Engineer: The target is formaldehyde-activating enzyme: MAKKKAVKKAAPAPAKTTTAKPAQKLKAVASPAKPATVDRIVMRTGEALVEAEPAWSAAEPEVVIGELDGPVGYAMANLLGDQIKGHSRVFAILNCDVQVRPATLMVSKVTVKSEAYTNILMGTVQAAIANGVLDAVRKGDIPKEKANDLGIIISVWLDPSVTSVEIDHNILFDTHRQATAKAIAKAMKHEPSIDWLLEHQHEIQHCFKPA

The starting minibinder is: SALEEMIDYIRFLAEYFDASDAALDEAIAMARRVMENQPGGDPDAAFRKQYLHYRREFSLYVQSLANR

This is the structural model for those sequences.
């Protein structure tokens, strides 16, 4: 791969930067003048529903986000090594050689019982999740400067009925990508706010609320 | 009706998760209670407004019942 920003050879040099000297400082280039611009993120949580037609294309992931050297990172390490049948844990990849950052550990909410479900979950849905994470970095919901220091655990719901119909993978990709980015945005912005929740408590109904 | 559609989905889920007949009956009973508790004068319309949330919740509920 010839594309290593490798400073080639070159010049054993001496002070390459000093040659441009009088007017030029090394201020921004050499120095750790770039402190972290975001406070430590211990743990953030979020979820989002993205609706679409047909019904099997709806996506509603849940995310947990935080520093890799804190509780989220410890949970990721434990989950990665702990195999549970039907609920494999994998890092999301953009393609076969490219893992997304922040490192994103996928966990399936639905027990995986078939090869057809596995192929959709680990193909279209995994790609959608990885792209949704990167979208969140591009939008600034995840600070770019922290992308290598944060981890994400995403609990993925893929409708089991995808195994019983002919699916449109573009629709499924779009919904899971959008839902992932939206869940991350809500986690990072604390949405809905506690003030909103307190104001609207009586208007919010749970689908399984007892009579 | 939205309830009939959800019951069909619940039967699919019960087969998918190898749920017992008792678990299937329990999930159907829950769906009927959810419909009965819908607000307003048109429960079917209210249920349809939340239909995709209900698909997610019932998929997890039937899975949970099947694992007991």

Analyst: All structures and outcomes here come from prediction, not measurement.

Engineer: What does Y9M/Y54M/R55H do to the binder?

Analyst: Y9 hydrogen-bonds to target D159, and Y54 rests on target C207. R55 forms a salt bridge with the same D159, hydrogen-bonds to target S161 and lies against A55 and W157. The mutant scores below the start. It has no reliable pose, so lost pairing with D159 is only a possible cause. The start remains the working design.

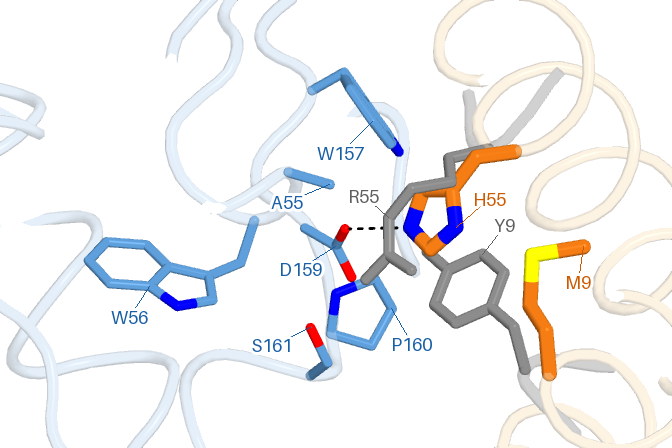
R55H and Y9M near target W157, D159 and S161, with old side chains gray, new ones orange and target residues blue. Here and below, any dashes link polar atoms that lie close in one sampled model; the discussion ignores those that don't recur across predictions.

Engineer: And L52H/Y61V/Q63F, all in the third helix?

Analyst: L52 touches target E51, A55 and A58, Y61 meets target F208, and Q63 hydrogen-bonds to target K109 and T111. The modelled interface deteriorates. Histidine keeps leucine's partners, but valine hardly reaches F208, and phenylalanine leans on T111 without those hydrogen bonds. The lost bonds may matter, though no mutation is isolated.

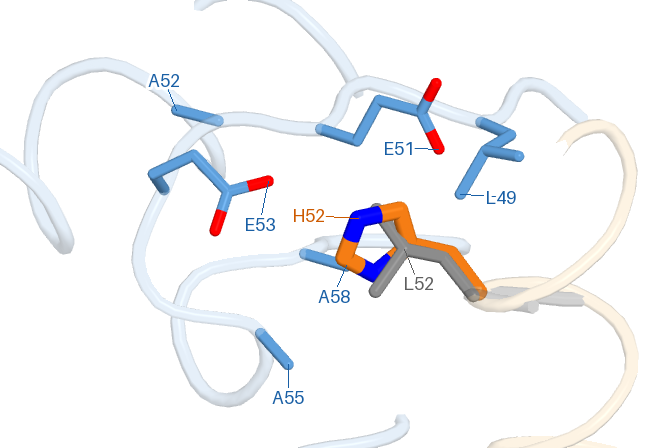
L52H beside target L49, E51, A55 and A58.

Engineer: How does F12S/Y16V/P39Y fare?

Analyst: In the first helix, F12 covers target P160 and S161, and Y16 covers target K113 and P160. Binder loop residue P39 grazes target Q205. This is a poorer predicted binder. The new tyrosine hydrogen-bonds to target K209, but serine and valine only skim the surface, suggesting too little packing around P160.

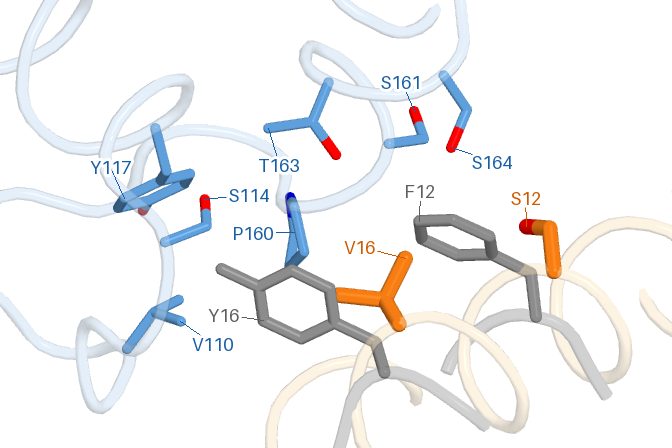
Y16V and F12S near target P160, S161, T163 and S164.

Engineer: What about R55M alone?

Analyst: It replaces the arginine that pairs with target D159 and S161, and is predicted to impair binding. No dependable pose emerges. Methionine is long but uncharged and cannot donate those hydrogen bonds, so arginine's charged tip probably matters. That also fits the mutant containing R55H.

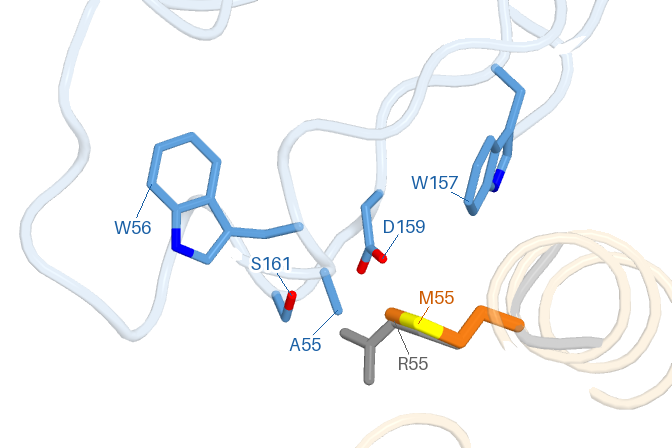
R55M laid onto the working design's pose, near target A55, W157, D159 and S161.

Engineer: What happens with L13K/L52G/L60H?

Analyst: These leucines touch the target at P160, around A55 and at K109, respectively. The mutant scores far below the working design and cannot be placed with confidence. Removing so much hydrophobic surface could disturb the interface or the binder's fold, but the effects cannot be separated.

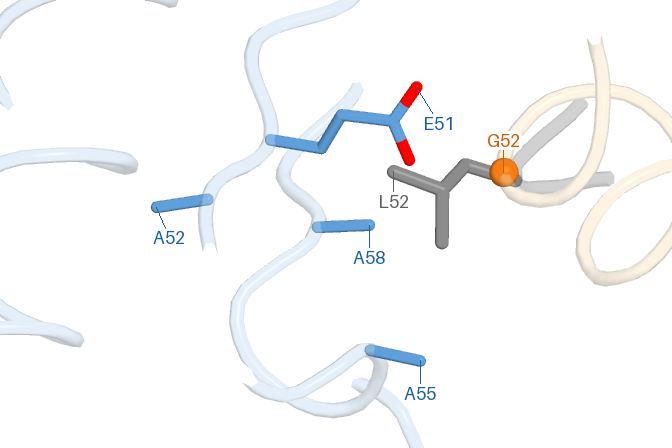
L52G beside target E51, A55 and A58.

Engineer: And S59W?

Analyst: S59, in the third helix, hydrogen-bonds to target W157. With tryptophan, the design is predicted to bind worse. Its placement is uncertain, but a bulky ring plausibly crowds this spot while giving up the serine's bond.

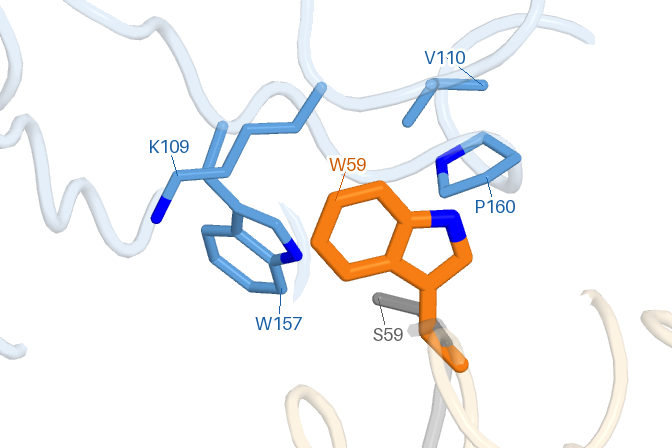
S59W among target K109, V110, W157 and P160.

Engineer: What does Y61I change?

Analyst: Y61 lies against target F208. Predicted binding is about the same, and the mutation is not kept. Isoleucine also reaches F208, so this contact seems not to require an aromatic ring.

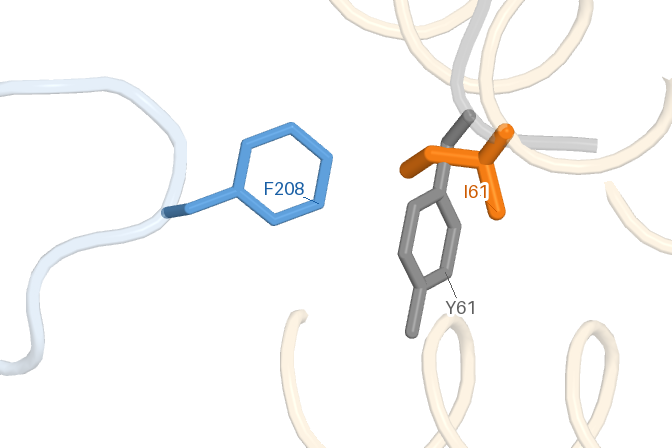
Y61I next to target F208.

Engineer: How about H53R?

Analyst: H53, in the third helix, touches target L49 and hydrogen-bonds to target E60. The modelled interface improves, and H53R enters the working design. Arginine keeps the L49 contact and forms a salt bridge with target E47. Its reach and positive charge likely suit these acidic strands.

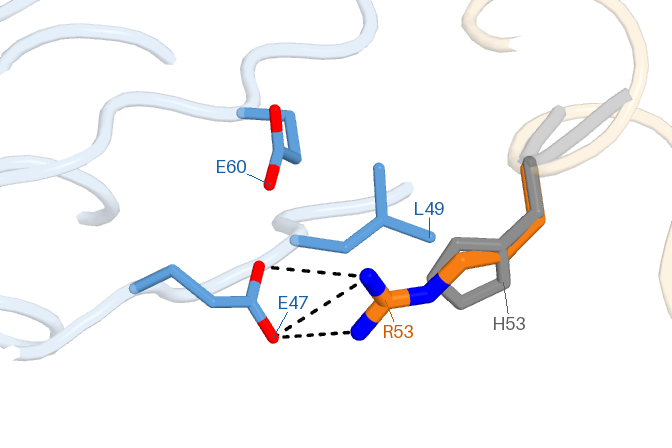
H53R with target E47, L49 and E60.

Engineer: What comes of adding N37R/P39E?

Analyst: N37, in the second helix, touches target A211, while P39 brushes target Q205. The mutant scores level with the working design and is set aside. Arginine meets target P210 and hydrogen-bonds to the K209 backbone, while glutamate finds no lasting partner. Exchanging contacts at the target's tail appears to gain little.

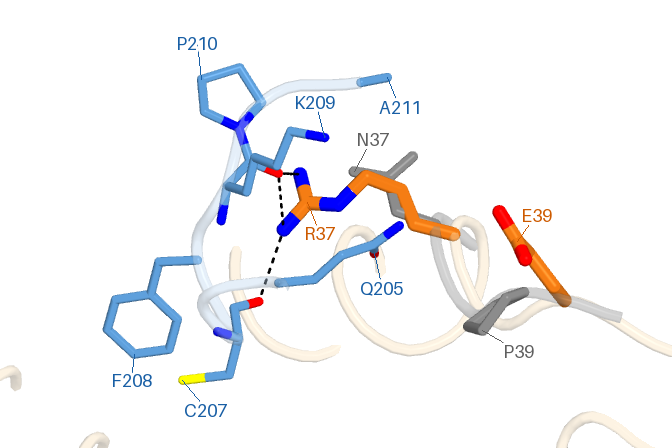
N37R and P39E near target Q205, K209, P210 and A211.

Engineer: And Y16F?

Analyst: Y16 sits against target K113 and P160. The prediction hardly moves, so tyrosine stays. Phenylalanine contacts target Y117 and P160, which suggests that the ring matters more than its hydroxyl.

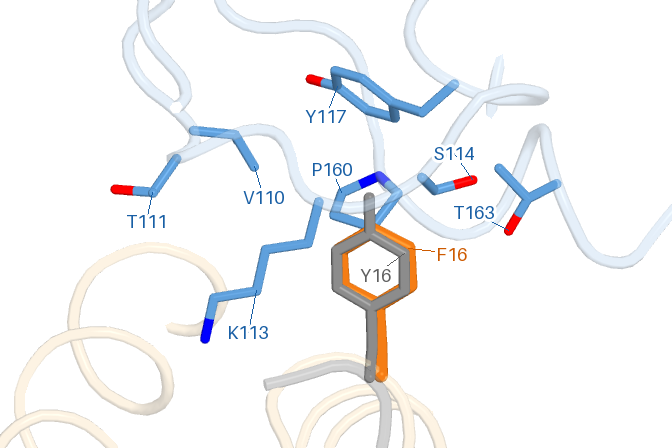
Y16F near target K113, Y117 and P160.

Engineer: What about its neighbour, with F17V?

Analyst: In the working design, F17 rests on target V110 and K113. The mutant is a far poorer predicted binder, with no trustworthy pose. Valine is shorter and less suited to a helix, so it may fail to fill the space against this target loop.

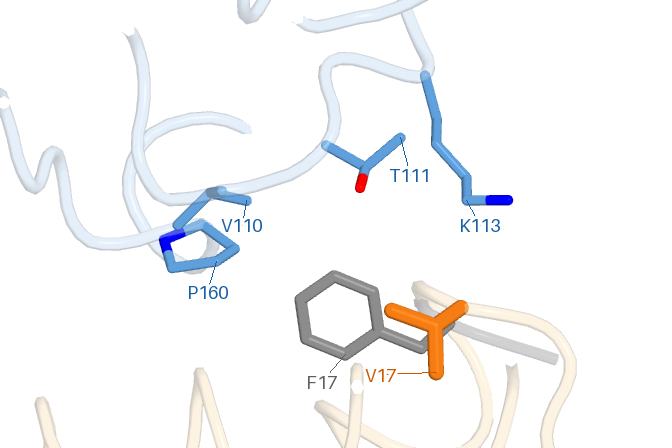
F17V near target V110, T111, K113 and P160.

Engineer: How does Q63S compare?

Analyst: Q63 touches target V110 and hydrogen-bonds to the target's K109 backbone and to both backbone and side chain of T111. Predicted binding is essentially unchanged, and glutamine stays. Serine retains the bonds to T111, which binder N67 now also reaches. A small polar residue seems sufficient, offering bonds that the earlier phenylalanine cannot.

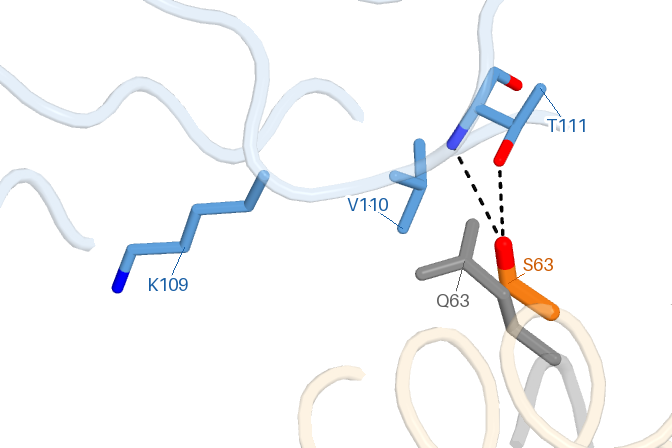
Q63S beside target K109, V110 and T111.

Engineer: And K49Q/E57Y?

Analyst: In the third helix, K49 only grazes target E51, while E57 lies against target C207 and F208. Together the mutations are predicted to impair binding. Glutamine has no stable contact, tyrosine touches only F208, and binder Y61 loses its contact with that ring. The new tyrosine may displace Y61, though K49Q could contribute.

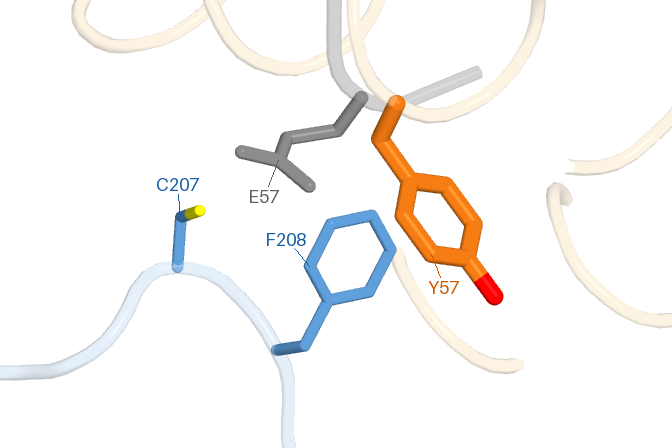
E57Y beside target C207 and F208.

Engineer: What does S59V do?

Analyst: It removes the hydroxyl that bonds to target W157. The mutant scores below the working design. Valine touches target V110, W157 and P160, but binder R55 loses W157, and binder M30 and Y61 lose target F208. Taken with S59W, this suggests that added hydrophobic bulk cannot replace a small hydrogen-bonding side chain here.

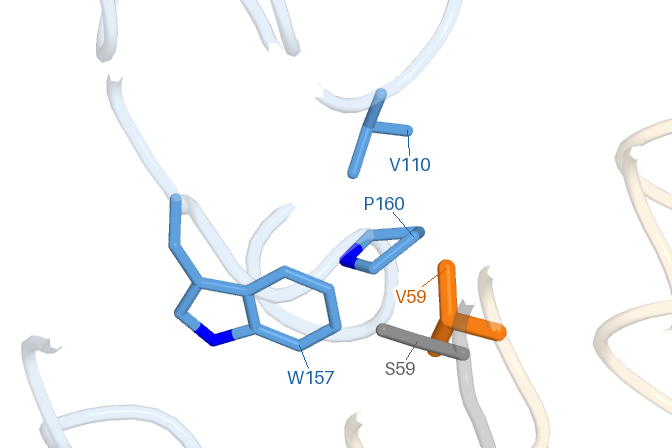
S59V among target V110, W157 and P160.

Engineer: What is the result for L13F/F58L?

Analyst: L13 contacts target P160, and F58 contacts target F208. The modelled interface deteriorates sharply, leaving no reliable pose. Crowding near P160 and thinner packing on F208 are both plausible, and either mutation could be responsible.

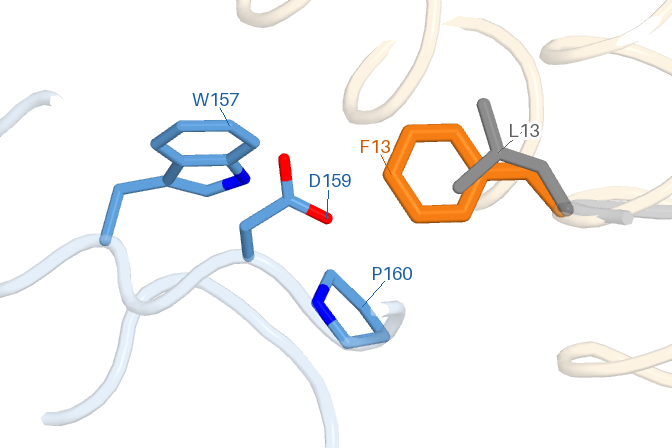
L13F near target W157, D159 and P160.

Engineer: And L52G/R56Q/E57Q?

Analyst: L52 touches target E51, A55 and A58, and E57 meets target C207 and F208. R56 forms salt bridges with target E60 and E62 and touches W157, but sits close to the target's positive K109. This mutant is predicted to bind better and becomes the working design.

The glycine backbone hydrogen-bonds to target E51, and binder Y51 now reaches target A55. Q56 hydrogen-bonds to target E60 and still touches W157, while Q57 keeps the glutamate's partners. Relief of repulsion from K109 may help, but credit belongs to the set. L52G also appears in the earlier mutant that scores far below the start, so its own effect is unclear.

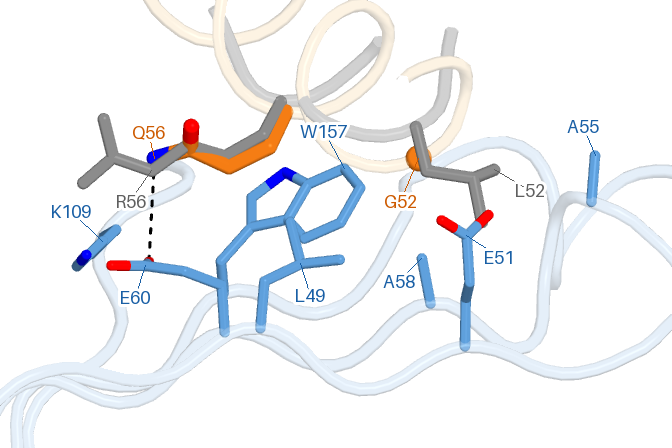
R56Q and L52G near target E51, A55, E60, K109 and W157.

Engineer: How about F12I/L13V?

Analyst: F12 covers target P160 and S161, and L13 also meets P160. The pair scores above the working design and is carried forward. Isoleucine keeps S161, while valine scarcely reaches P160. Binder Y9 gains contact with S161, and binder Y16 gains target V110 and a hydrogen bond to the T111 backbone. Modestly smaller hydrophobic residues may let the first helix settle differently, whereas the earlier mutants put polar, charged or larger groups here. Neither mutation is tested alone.

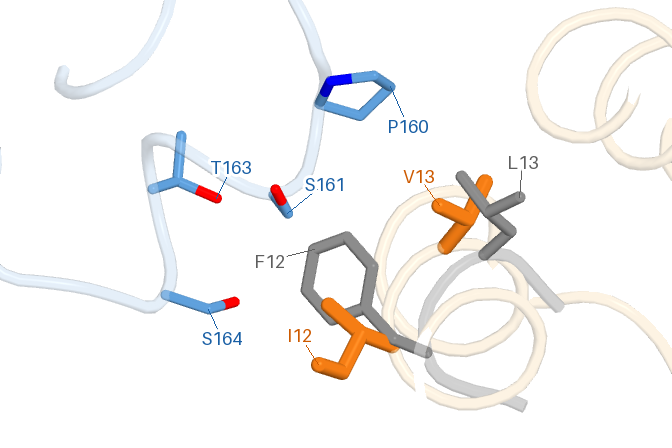
F12I and L13V near target P160, S161, T163 and S164.

Engineer: Which design is best overall?

Analyst: The one carrying F12I/L13V/L52G/H53R/R56Q/E57Q, which is predicted to bind far better than the start and has a confidently modelled interface: SALEEMIDYIRIVAEYFDASDAALDEAIAMARRVMENQPGGDPDAAFRKQYGRYRQQFSLYVQSLANR

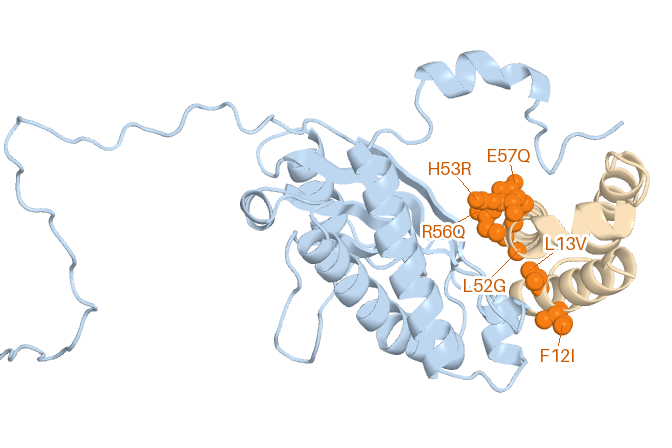
The final complex, with the target pale blue, the binder pale orange and side chains that differ from the start as orange spheres.

Engineer: What does this target want from a binder?

Analyst: Along the binder's third helix, the predictions favor arginine at 53 for target E47 and E60, arginine at 55 for target D159, and a small serine at 59 to bond with target W157. Single mutations support each choice. Glycine at 52 with neutral glutamines at 56 and 57 is favored as a set. Position 63 accepts glutamine or serine for bonding to target T111.

On the first helix, they favor phenylalanine at 17 and an aromatic ring at 16, covering the target around V110, K113 and P160, with isoleucine and valine paired at 12 and 13. Binder Y9 bonds to target D159, while binder Y54 and F58 cover target C207 and F208, though none of these is changed alone. Position 61 can meet F208 with tyrosine or isoleucine.

The predictions argue against removing the charge at binder position 55, shrinking 17 to valine, or putting hydrophobic bulk at 59. Less certainly, since the evidence comes from combined mutations, they disfavor lysine or phenylalanine at 13 and aromatic rings at 57 or 63.